Side-chain changes in a nanobody directed at a RES domain-containing protein

A surface that mixes charged, polar and hydrocarbon groups poses a chemical problem: a binder must cover the nonpolar parts without stripping water from polar groups that it cannot pair. The site considered here, on a RES domain-containing protein from Polyangiales, was of this kind, with a helix bearing acids and glutamines beside strands bearing leucine and tryptophan.

Target sequence: MKLWRFTDPFDYRFARAGRVGGTWQDGEYKIRARNIVLDWESGSDIVGDFTWPGFDTDLVVTDGVGQALQESGVAGFDLRPVEMQESAEPAKRRSKKSRVKLPYEGPPLWDLWVTAWTASDRELSTLHEVLRDDGSSQLEVVGAQRWERVWDQQRMELVSVLHPRVEGQALVVPKMRGVFRVEEFPAWVFCTDDVKALIENHDFKNVSFLEMGDVLDR

Starting nanobody (VHH) sequence: QVQLVESGGSLVQPGGSLRLSCAASGRTSSIATMGWFRQAPGKEREFVAAINWKTGSTNYADSAKGRFTLSRDNTKNTVYLQMNSLKPDDTAVYYCAALIIKTSSPEPRYFRYWGQGTQVTVSS

Predicted starting complex, target first:
């Protein structure tokens, strides 16, 4: 069974928001200290099925996504409240670009709060310890799918190149199903093939996946 | 898709009683909670009462406790709001709403489906 992670597609047809609170800003991946507060950005007022307020770490979803996950019996998450605030910068509120307006009238939104955890199989996983200039170390997954921004001389622009999954490498986790985090990579949200298929079969928008490795049968 | 239709709104005297109905149709199996909200002129929409679709458990706003009773007829996919001891402050448009996920949050922003509303006026 393949291991996938959720990732922001950066699809600017859909509304984007920053946030106050959440996993990354609060520095804790196992406790939701406060509700996420969204600050909607200029660019689009079309709310996607997924909204990405904090890199790939915090997932905000419509009630339709939440319903699909709950009805299918997907484990490993709670749906928590999401708050919204007016922009503190008056000039932004006068912008002519589209923005989600308050009071909010779009589909109900929920924090997809991941509660399930596992750890990598360190013997079967292909992980590389990288030393930083400050003497700290960081684990990297070798052989997982990844996007790279590469300068294209003929087009005179940055283009995105997908590096494919390398068989026999990447991240390996014990038998697991649903949505979860992995202790060595707590900032990412992972899922199994059935969750990825569920989301794709519903044609939910503003979400993408990277193949990160394998889930063991045992 | 779920469609909600309210009925029973009327003009009543203070101290009177009124029964509102909300009929649900369509994919009613997707409903997790049914609720009643109200909105008076110039005010924000506020929670009144909700009933868990599966268990029948009810929850009431402080302003409704002891005076209003929410019930469900499982055979007709209909909820009823019995309102007793009505006061002029109860004057509002009453909305039926449906929540499609399992949660205990009563706030209007979480309800997916809404009826068109029924007017309740409490006046002598």
């Amino acid at each position: 069974m393949k291991l996938w992670r959720f990732t922001d597609p950066f699809d600017y047809r859909f509304a984007r928001a920053g946030r106050v609170g959440g996993t990354w800003q609060d520095g804790e991946y196992k406790i939701r200290a406060r509700n996420i507060v969204l600050d909607w950005e200029s660019g689009s007022d079309i709310v996607g099925d997924f909204t990405w307020p904090g890199f790939d770490t915090d997932l905000v979803v419509t009630d339709g996504v939440g319903q699909a996950l709950q009805e299918s019996g997907v484990a490993g998450f709670d749906l928590r409240p999401v708050e919204m605030q007016e922009s503190a910068e008056p000039a932004k509120r006068r912008s002519k670009k589209s923005r989600v307006k308050l009071p909010y009238e779009g589909p109900p939104l929920w924090d997809l709060w991941v509660t399930a955890w596992t750890a990598s199989d360190r013997e079967l996983s292909t992980l590389h310890e990288v030393l930083r200039d400050d003497g700290s170390s960081q684990l990297e997954v070798v052989g997982a799918q990844r996007w790279e921004r590469v300068w294209d001389q003929q087009r005179m622009e940055l283009v995105s190149v997908l590096h494919p999954r390398v068989e026999g490498q990447a991240l390996v986790v014990p038998k697991m199903r649903g949505v979860f985090r992995v202790e060595e990579f707590p900032a990412w949200v992972f899922c199994t093939d059935d969750v990825k298929a569920l989301i794709e079969n519903h044609d939910f928008k503003n979400v993408s996946f990277l193949e990160m490795g394998d889930v063991l049968d045992r | 898709q779920v469609q909600l239709v309210e009925s029973g709104g009327s003009l009543v005297q203070p101290g009177g009683s009124l029964r509102l109905s909300c009929a649900a149709s369509g994919r009613t199996s997707s409903i997790a909670t049914m609720g009643w909200f109200r909105q008076a002129p110039g005010k924000e929409r506020e929670f009144v009462a909700a009933i868990n679709w599966k268990t029948g458990s009810t929850n009431y706003a402080d302003s409704a406790k002891g005076r209003f009773t929410l019930s469900r007829d499982n055979t007709k996919n209909t909820v009823y709001l019995q309102m007793n001891s009505l006061k002029p402050d109860d004057t509002a448009v009453y909305y039926c709403a449906a929540l499609i996920i399992k949660t205990s949050s009563p706030e209007p922003r979480y309800f997916r489906y809404w009826g068109q509303g029924t007017q309740v006026t409490v006046s002598s």

All structures and binding outcomes below came from computational prediction, and none was measured. Residues are numbered sequentially along each chain, not by an antibody scheme. Each variant was made from, and compared with, the best design up to that point, called the reference.

The first variant combined S30R in CDR1 with I101M and S105G in CDR3. Binder Ile101 had rested against target Asp63, Gln67, Leu79 and Trp110, while binder Ser30 grazed target Gln67 and Glu71 and binder Ser105 had no consistent partner. The variant underperformed badly in silico. No reliable binding arrangement emerged, so there were no new contacts to examine. A longer, more flexible methionine may have fitted poorly between helix and strands, although the other changes could also have been responsible.

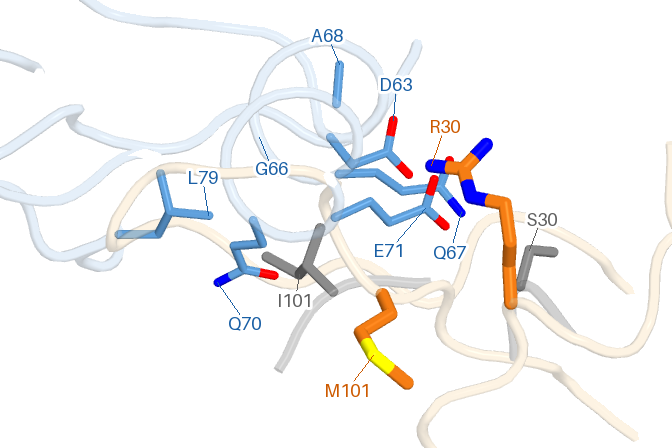
I101M and S30R are overlaid on the reference pose near target Asp63, Gln67, Glu71 and Leu79, with old side chains gray, new ones orange and target residues blue. Each close-up shows one of several predicted models, with close polar atoms joined by dashes; the text goes by what most predictions agree on, which may be fewer bonds.

The next variant carried R27I and Y110W. Binder Arg27 had only brushed target Glu71, and binder Tyr110 had lain against target Pro81 and the target's own Trp110. The pair was predicted to be very damaging, and the nanobody could not be placed with confidence. The larger indole may have crowded its neighbors, or the loss of a positive charge near an acidic surface may have mattered.

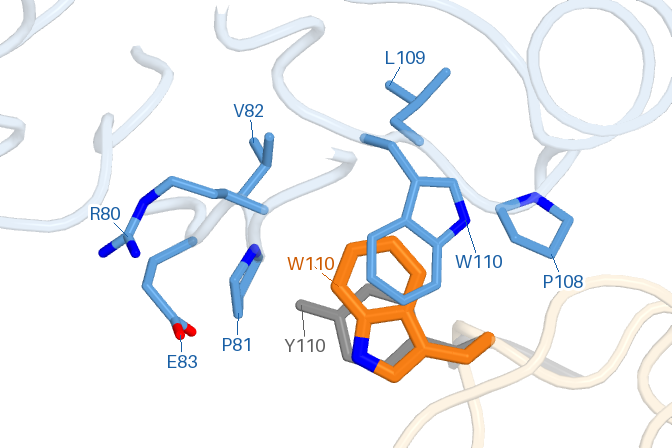
Y110W is overlaid on the reference pose beside target Pro81, Pro108 and Trp110.

R109E, Y110H and R112Y were then made together. Binder Arg109 had formed a salt bridge with target Glu83 and a hydrogen bond to the backbone of target Val82. Binder Arg112 had leaned on target Asp63 and paired with its charge, and binder Tyr110 had touched target Pro81 and Trp110. The calculation strongly disfavored this variant and gave no dependable pose. Removing both salt bridges while placing a carboxylate near target Glu83 was a plausible cause.

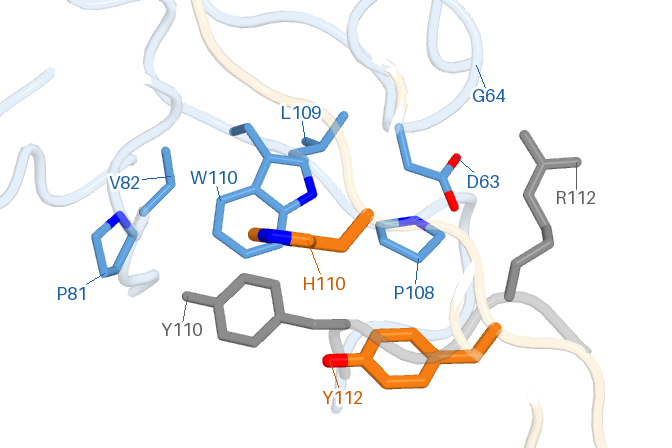
R112Y and Y110H are overlaid on the reference pose near target Asp63, Pro81, Pro108 and Trp110.

Another variant joined L99S with I101Y. Binder Leu99 had made marginal contact with target Trp110, whereas binder Ile101 had reached both the target helix and its strands. This combination was expected to reduce affinity greatly. The bound geometry was uncertain, but a tyrosine ring may have been too bulky for the space that isoleucine occupied.

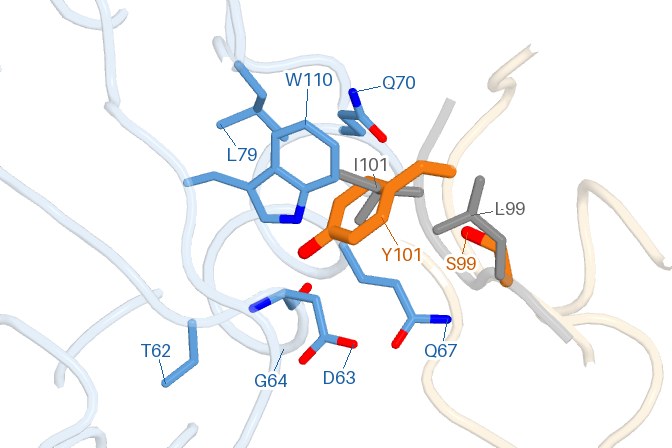
I101Y and L99S are overlaid on the reference pose among target Asp63, Gln67, Leu79 and Trp110.

I101V was next paired with Y110N, replacing the binder isoleucine that met target Asp63, Gln67, Leu79 and Trp110 and the tyrosine that met target Pro81 and Trp110. The variant outperformed the starting design in silico and became the reference. Binder Val101 kept the isoleucine's partners and added target Gly66, while binder Asn110 retained only target Trp110. Elsewhere, binder Leu99 settled against target Trp110 and binder Thr103 gained a hydrogen bond to the backbone of target Leu79, although binder Arg109 lost its salt bridge. Smaller side chains may have let CDR3 sit closer, but neither change could be credited separately.

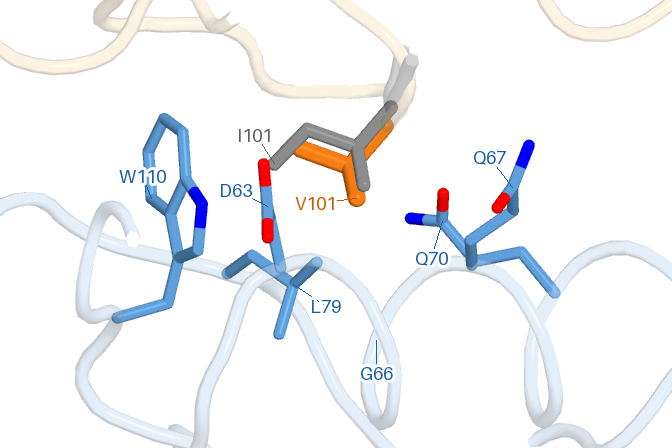
I101V is shown among target Asp63, Gly66, Gln67, Leu79 and Trp110.

V101E alone altered the binder valine that lay against target Asp63, Gly66, Gln67, Leu79 and Trp110. It was predicted to destabilize the complex severely, and no trustworthy pose remained. Glutamate would probably have had to shed water in a partly nonpolar space while facing the like charge of target Asp63.

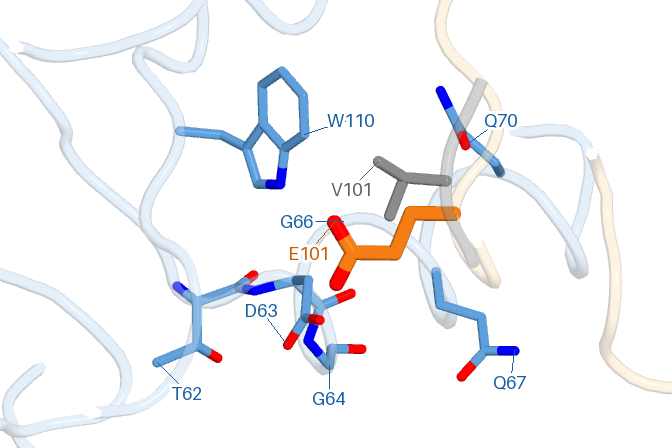
V101E is overlaid on the reference pose near target Asp63, Gly66, Gln67 and Trp110.

T103V was also made singly. Binder Thr103 had touched target Trp110 and hydrogen-bonded to the backbone of target Leu79. The change was disfavored by the calculation and was not kept. Valine preserved the tryptophan contact but lost the hydrogen bond. Because valine resembles threonine with a methyl in place of the hydroxyl, that lost bond was the likely cost.

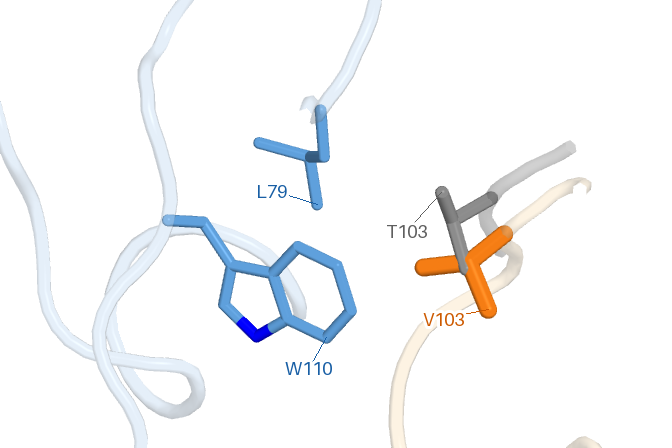
T103V is shown beside target Leu79 and Trp110.

The following variant comprised S30T, K102R and P106T. In the reference, binder Ser30 had a backbone hydrogen bond to target Gln67, binder Lys102 had both a backbone hydrogen bond and packing with target Gln70, and binder Pro106 had no lasting contact. The set was predicted to be advantageous and became the reference. Binder Arg102 engaged target Gln70 as lysine had, and neither new threonine held a steady contact. Binder Ser105 came against target Trp110, while binder Leu99 lost its packing there and binder Thr103 lost its hydrogen bond to target Leu79. These contacts did not explain the gain.

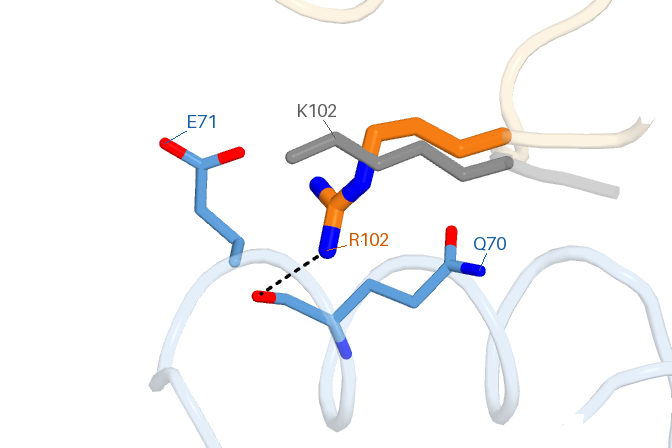
K102R is shown beside target Gln70 and Glu71.

I100L and S105Y were examined together. Binder Ile100 had lain along target Asp63 and Gln67, and binder Ser105 against target Trp110. The variant underperformed the reference in silico. Leucine kept the same partners, but tyrosine found no stable contact. Binder Lys54 and Arg109 gained salt bridges with target Glu71 and Glu83, respectively, and binder Arg112 reached target Pro108, so the contacts gave no clear reason for the decline. Exposed salt bridges often contribute little, because water already solvates both partners well.

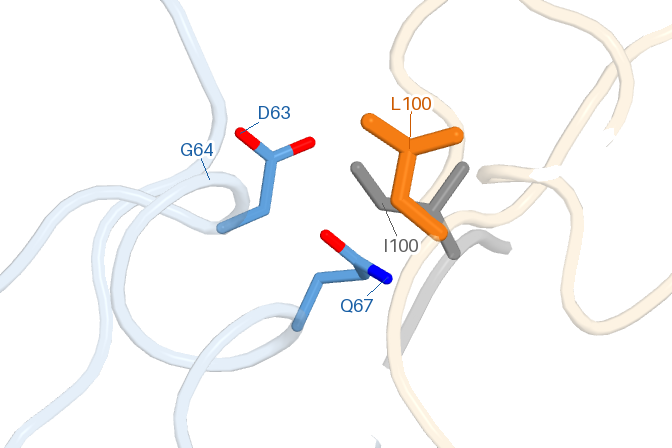
I100L is shown against target Asp63, Gly64 and Gln67.

T103V was then made in the current reference, where binder Thr103 touched only target Trp110. This time the change was expected to enhance affinity, and it was carried forward. Binder Val103 contacted both target Leu79 and Trp110, while binder Ser105 lost its contact with the tryptophan. The difference from the earlier attempt probably lay in the hydroxyl: once it no longer bonded to the target backbone, exchanging it for a methyl sacrificed little and added nonpolar packing.

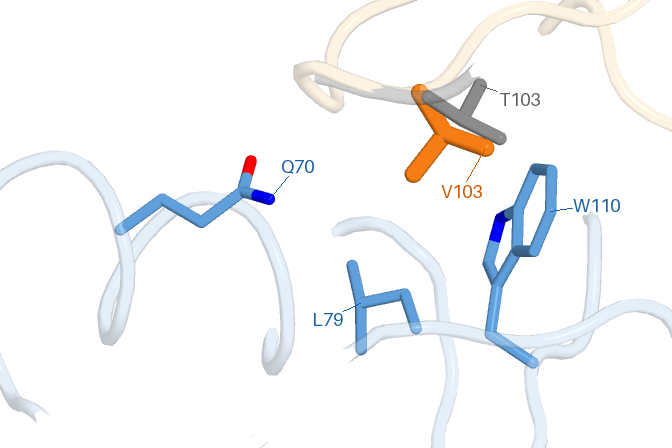
T103V is shown with target Gln70, Leu79 and Trp110.

A further variant combined N110T and R112N. Binder Asn110 had touched target Trp110, and binder Arg112 had lain against target Asp63 and Pro108, forming a salt bridge with the aspartate. The calculation disfavored the pair by a wide margin. Binder Thr110 touched target Pro81 and Trp110, but binder Asn112 kept only target Pro108, and binder Arg109 lost its hydrogen bond to target Val82. A new backbone hydrogen bond from binder Thr30 to target Gln67 and renewed packing of binder Leu99 on target Trp110 did not compensate. Loss of the charge pair with target Asp63 was a likely contributor.

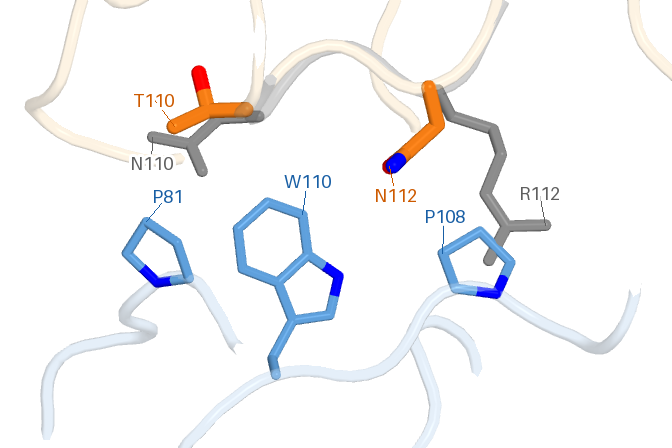
R112N and N110T are shown near target Pro81, Pro108 and Trp110, with the reference binder overlaid on the variant's pose.

I100S and R109Y replaced the binder isoleucine that covered target Asp63 and Gln67 and the arginine that bonded to the backbone of target Val82. Together they were predicted to be highly damaging. Binder Ser100 hydrogen-bonded to target Asp63 but gave up the packing, and binder Tyr109 only skimmed target Val82, Glu83 and Pro108. The new polar contact apparently could not repay what was lost at the two positions.

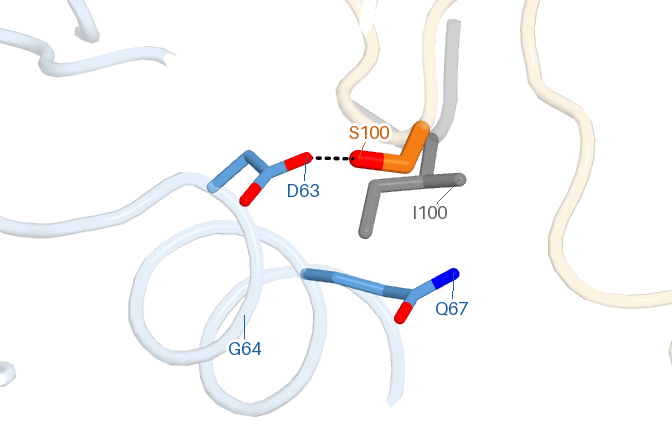
I100S is shown beside target Asp63, Gly64 and Gln67.

T30L was combined with V101T. In this reference, binder Thr30 rested on target Gln67, and binder Val101 still sat between the target helix and strands. The variant fell far short of the reference in silico and yielded no credible pose. Threonine is nearly the same shape as valine, so an unpaired hydroxyl may have been at fault, though the effect of the leucine could not be separated.

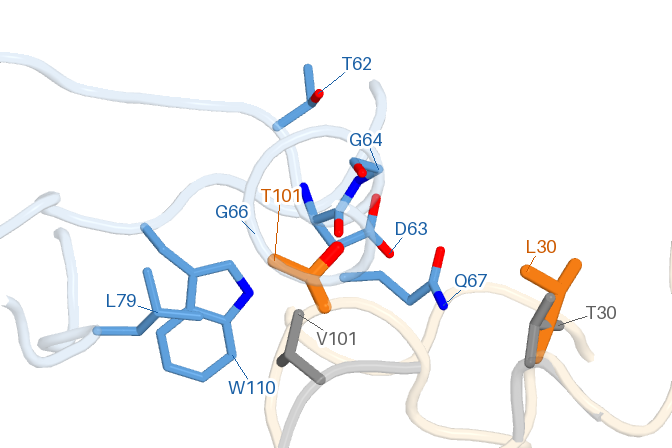
V101T and T30L are overlaid on the reference pose near target Asp63, Gly66, Gln67, Leu79 and Trp110.

T30S and R102Y were also made together. Binder Thr30 had touched target Gln67, while binder Arg102 had lain against target Gln70, hydrogen-bonding both through its own backbone and to the glutamine's backbone. The pair was predicted to destabilize the complex. Binder Ser30 made a backbone hydrogen bond to target Gln67, and binder Tyr102 kept the packing and its own backbone bond but lost the bond to the target backbone. That loss may have accounted for the decline.

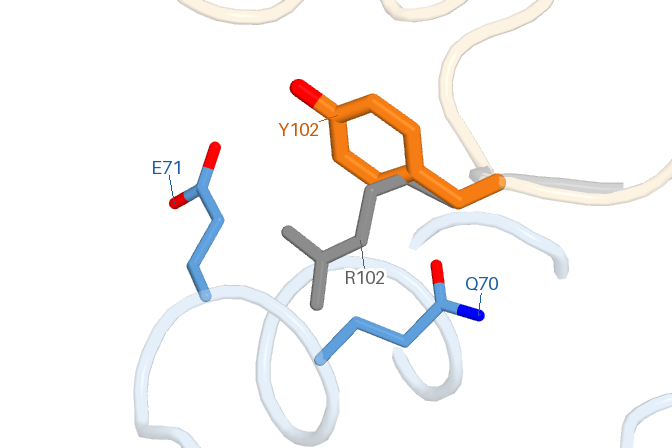
R102Y is shown beside target Gln70 and Glu71.

The best design overall was the reference established by the second T103V variant. It carried S30T, I101V, K102R, T103V, P106T and Y110N, had a confidently predicted interface, and far outperformed the starting nanobody in silico.

Final sequence: QVQLVESGGSLVQPGGSLRLSCAASGRTSTIATMGWFRQAPGKEREFVAAINWKTGSTNYADSAKGRFTLSRDNTKNTVYLQMNSLKPDDTAVYYCAALIVRVSSTEPRNFRYWGQGTQVTVSS

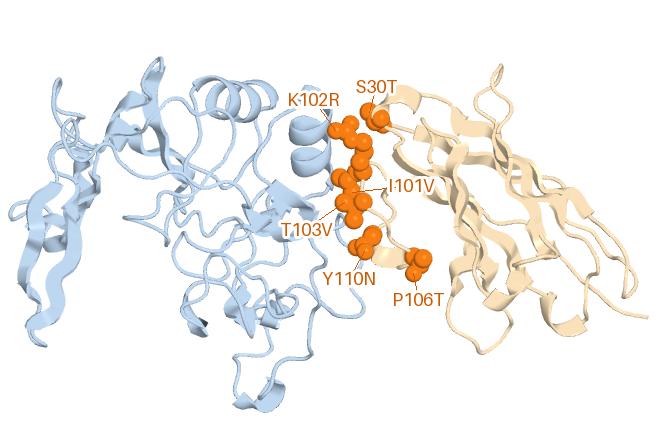
The whole final complex is shown with the target pale blue, the binder pale orange and the side chains that differ from the start as orange spheres.

Taken together, the predictions favored an interface carried by CDR3, with compact nonpolar side chains at its center: binder Ile100 on target Asp63 and Gln67, binder Val101 between that helix and target Leu79 and Trp110, and binder Val103 on those same two strand residues. Threonine was preferred at binder position 103 only while it hydrogen-bonded to the target backbone. Around this center, the favored design placed binder Arg102 at target Gln70, binder Arg109 at the backbone of target Val82, binder Arg112 at target Asp63 and the small binder Asn110 on target Trp110, although none of these positions was varied alone. The clearest thing to avoid was a negative charge at binder position 101. Combinations that put a longer, bulkier or hydroxyl-bearing side chain there, replaced binder Ile100, or removed any of those arginines were also disfavored by the calculation.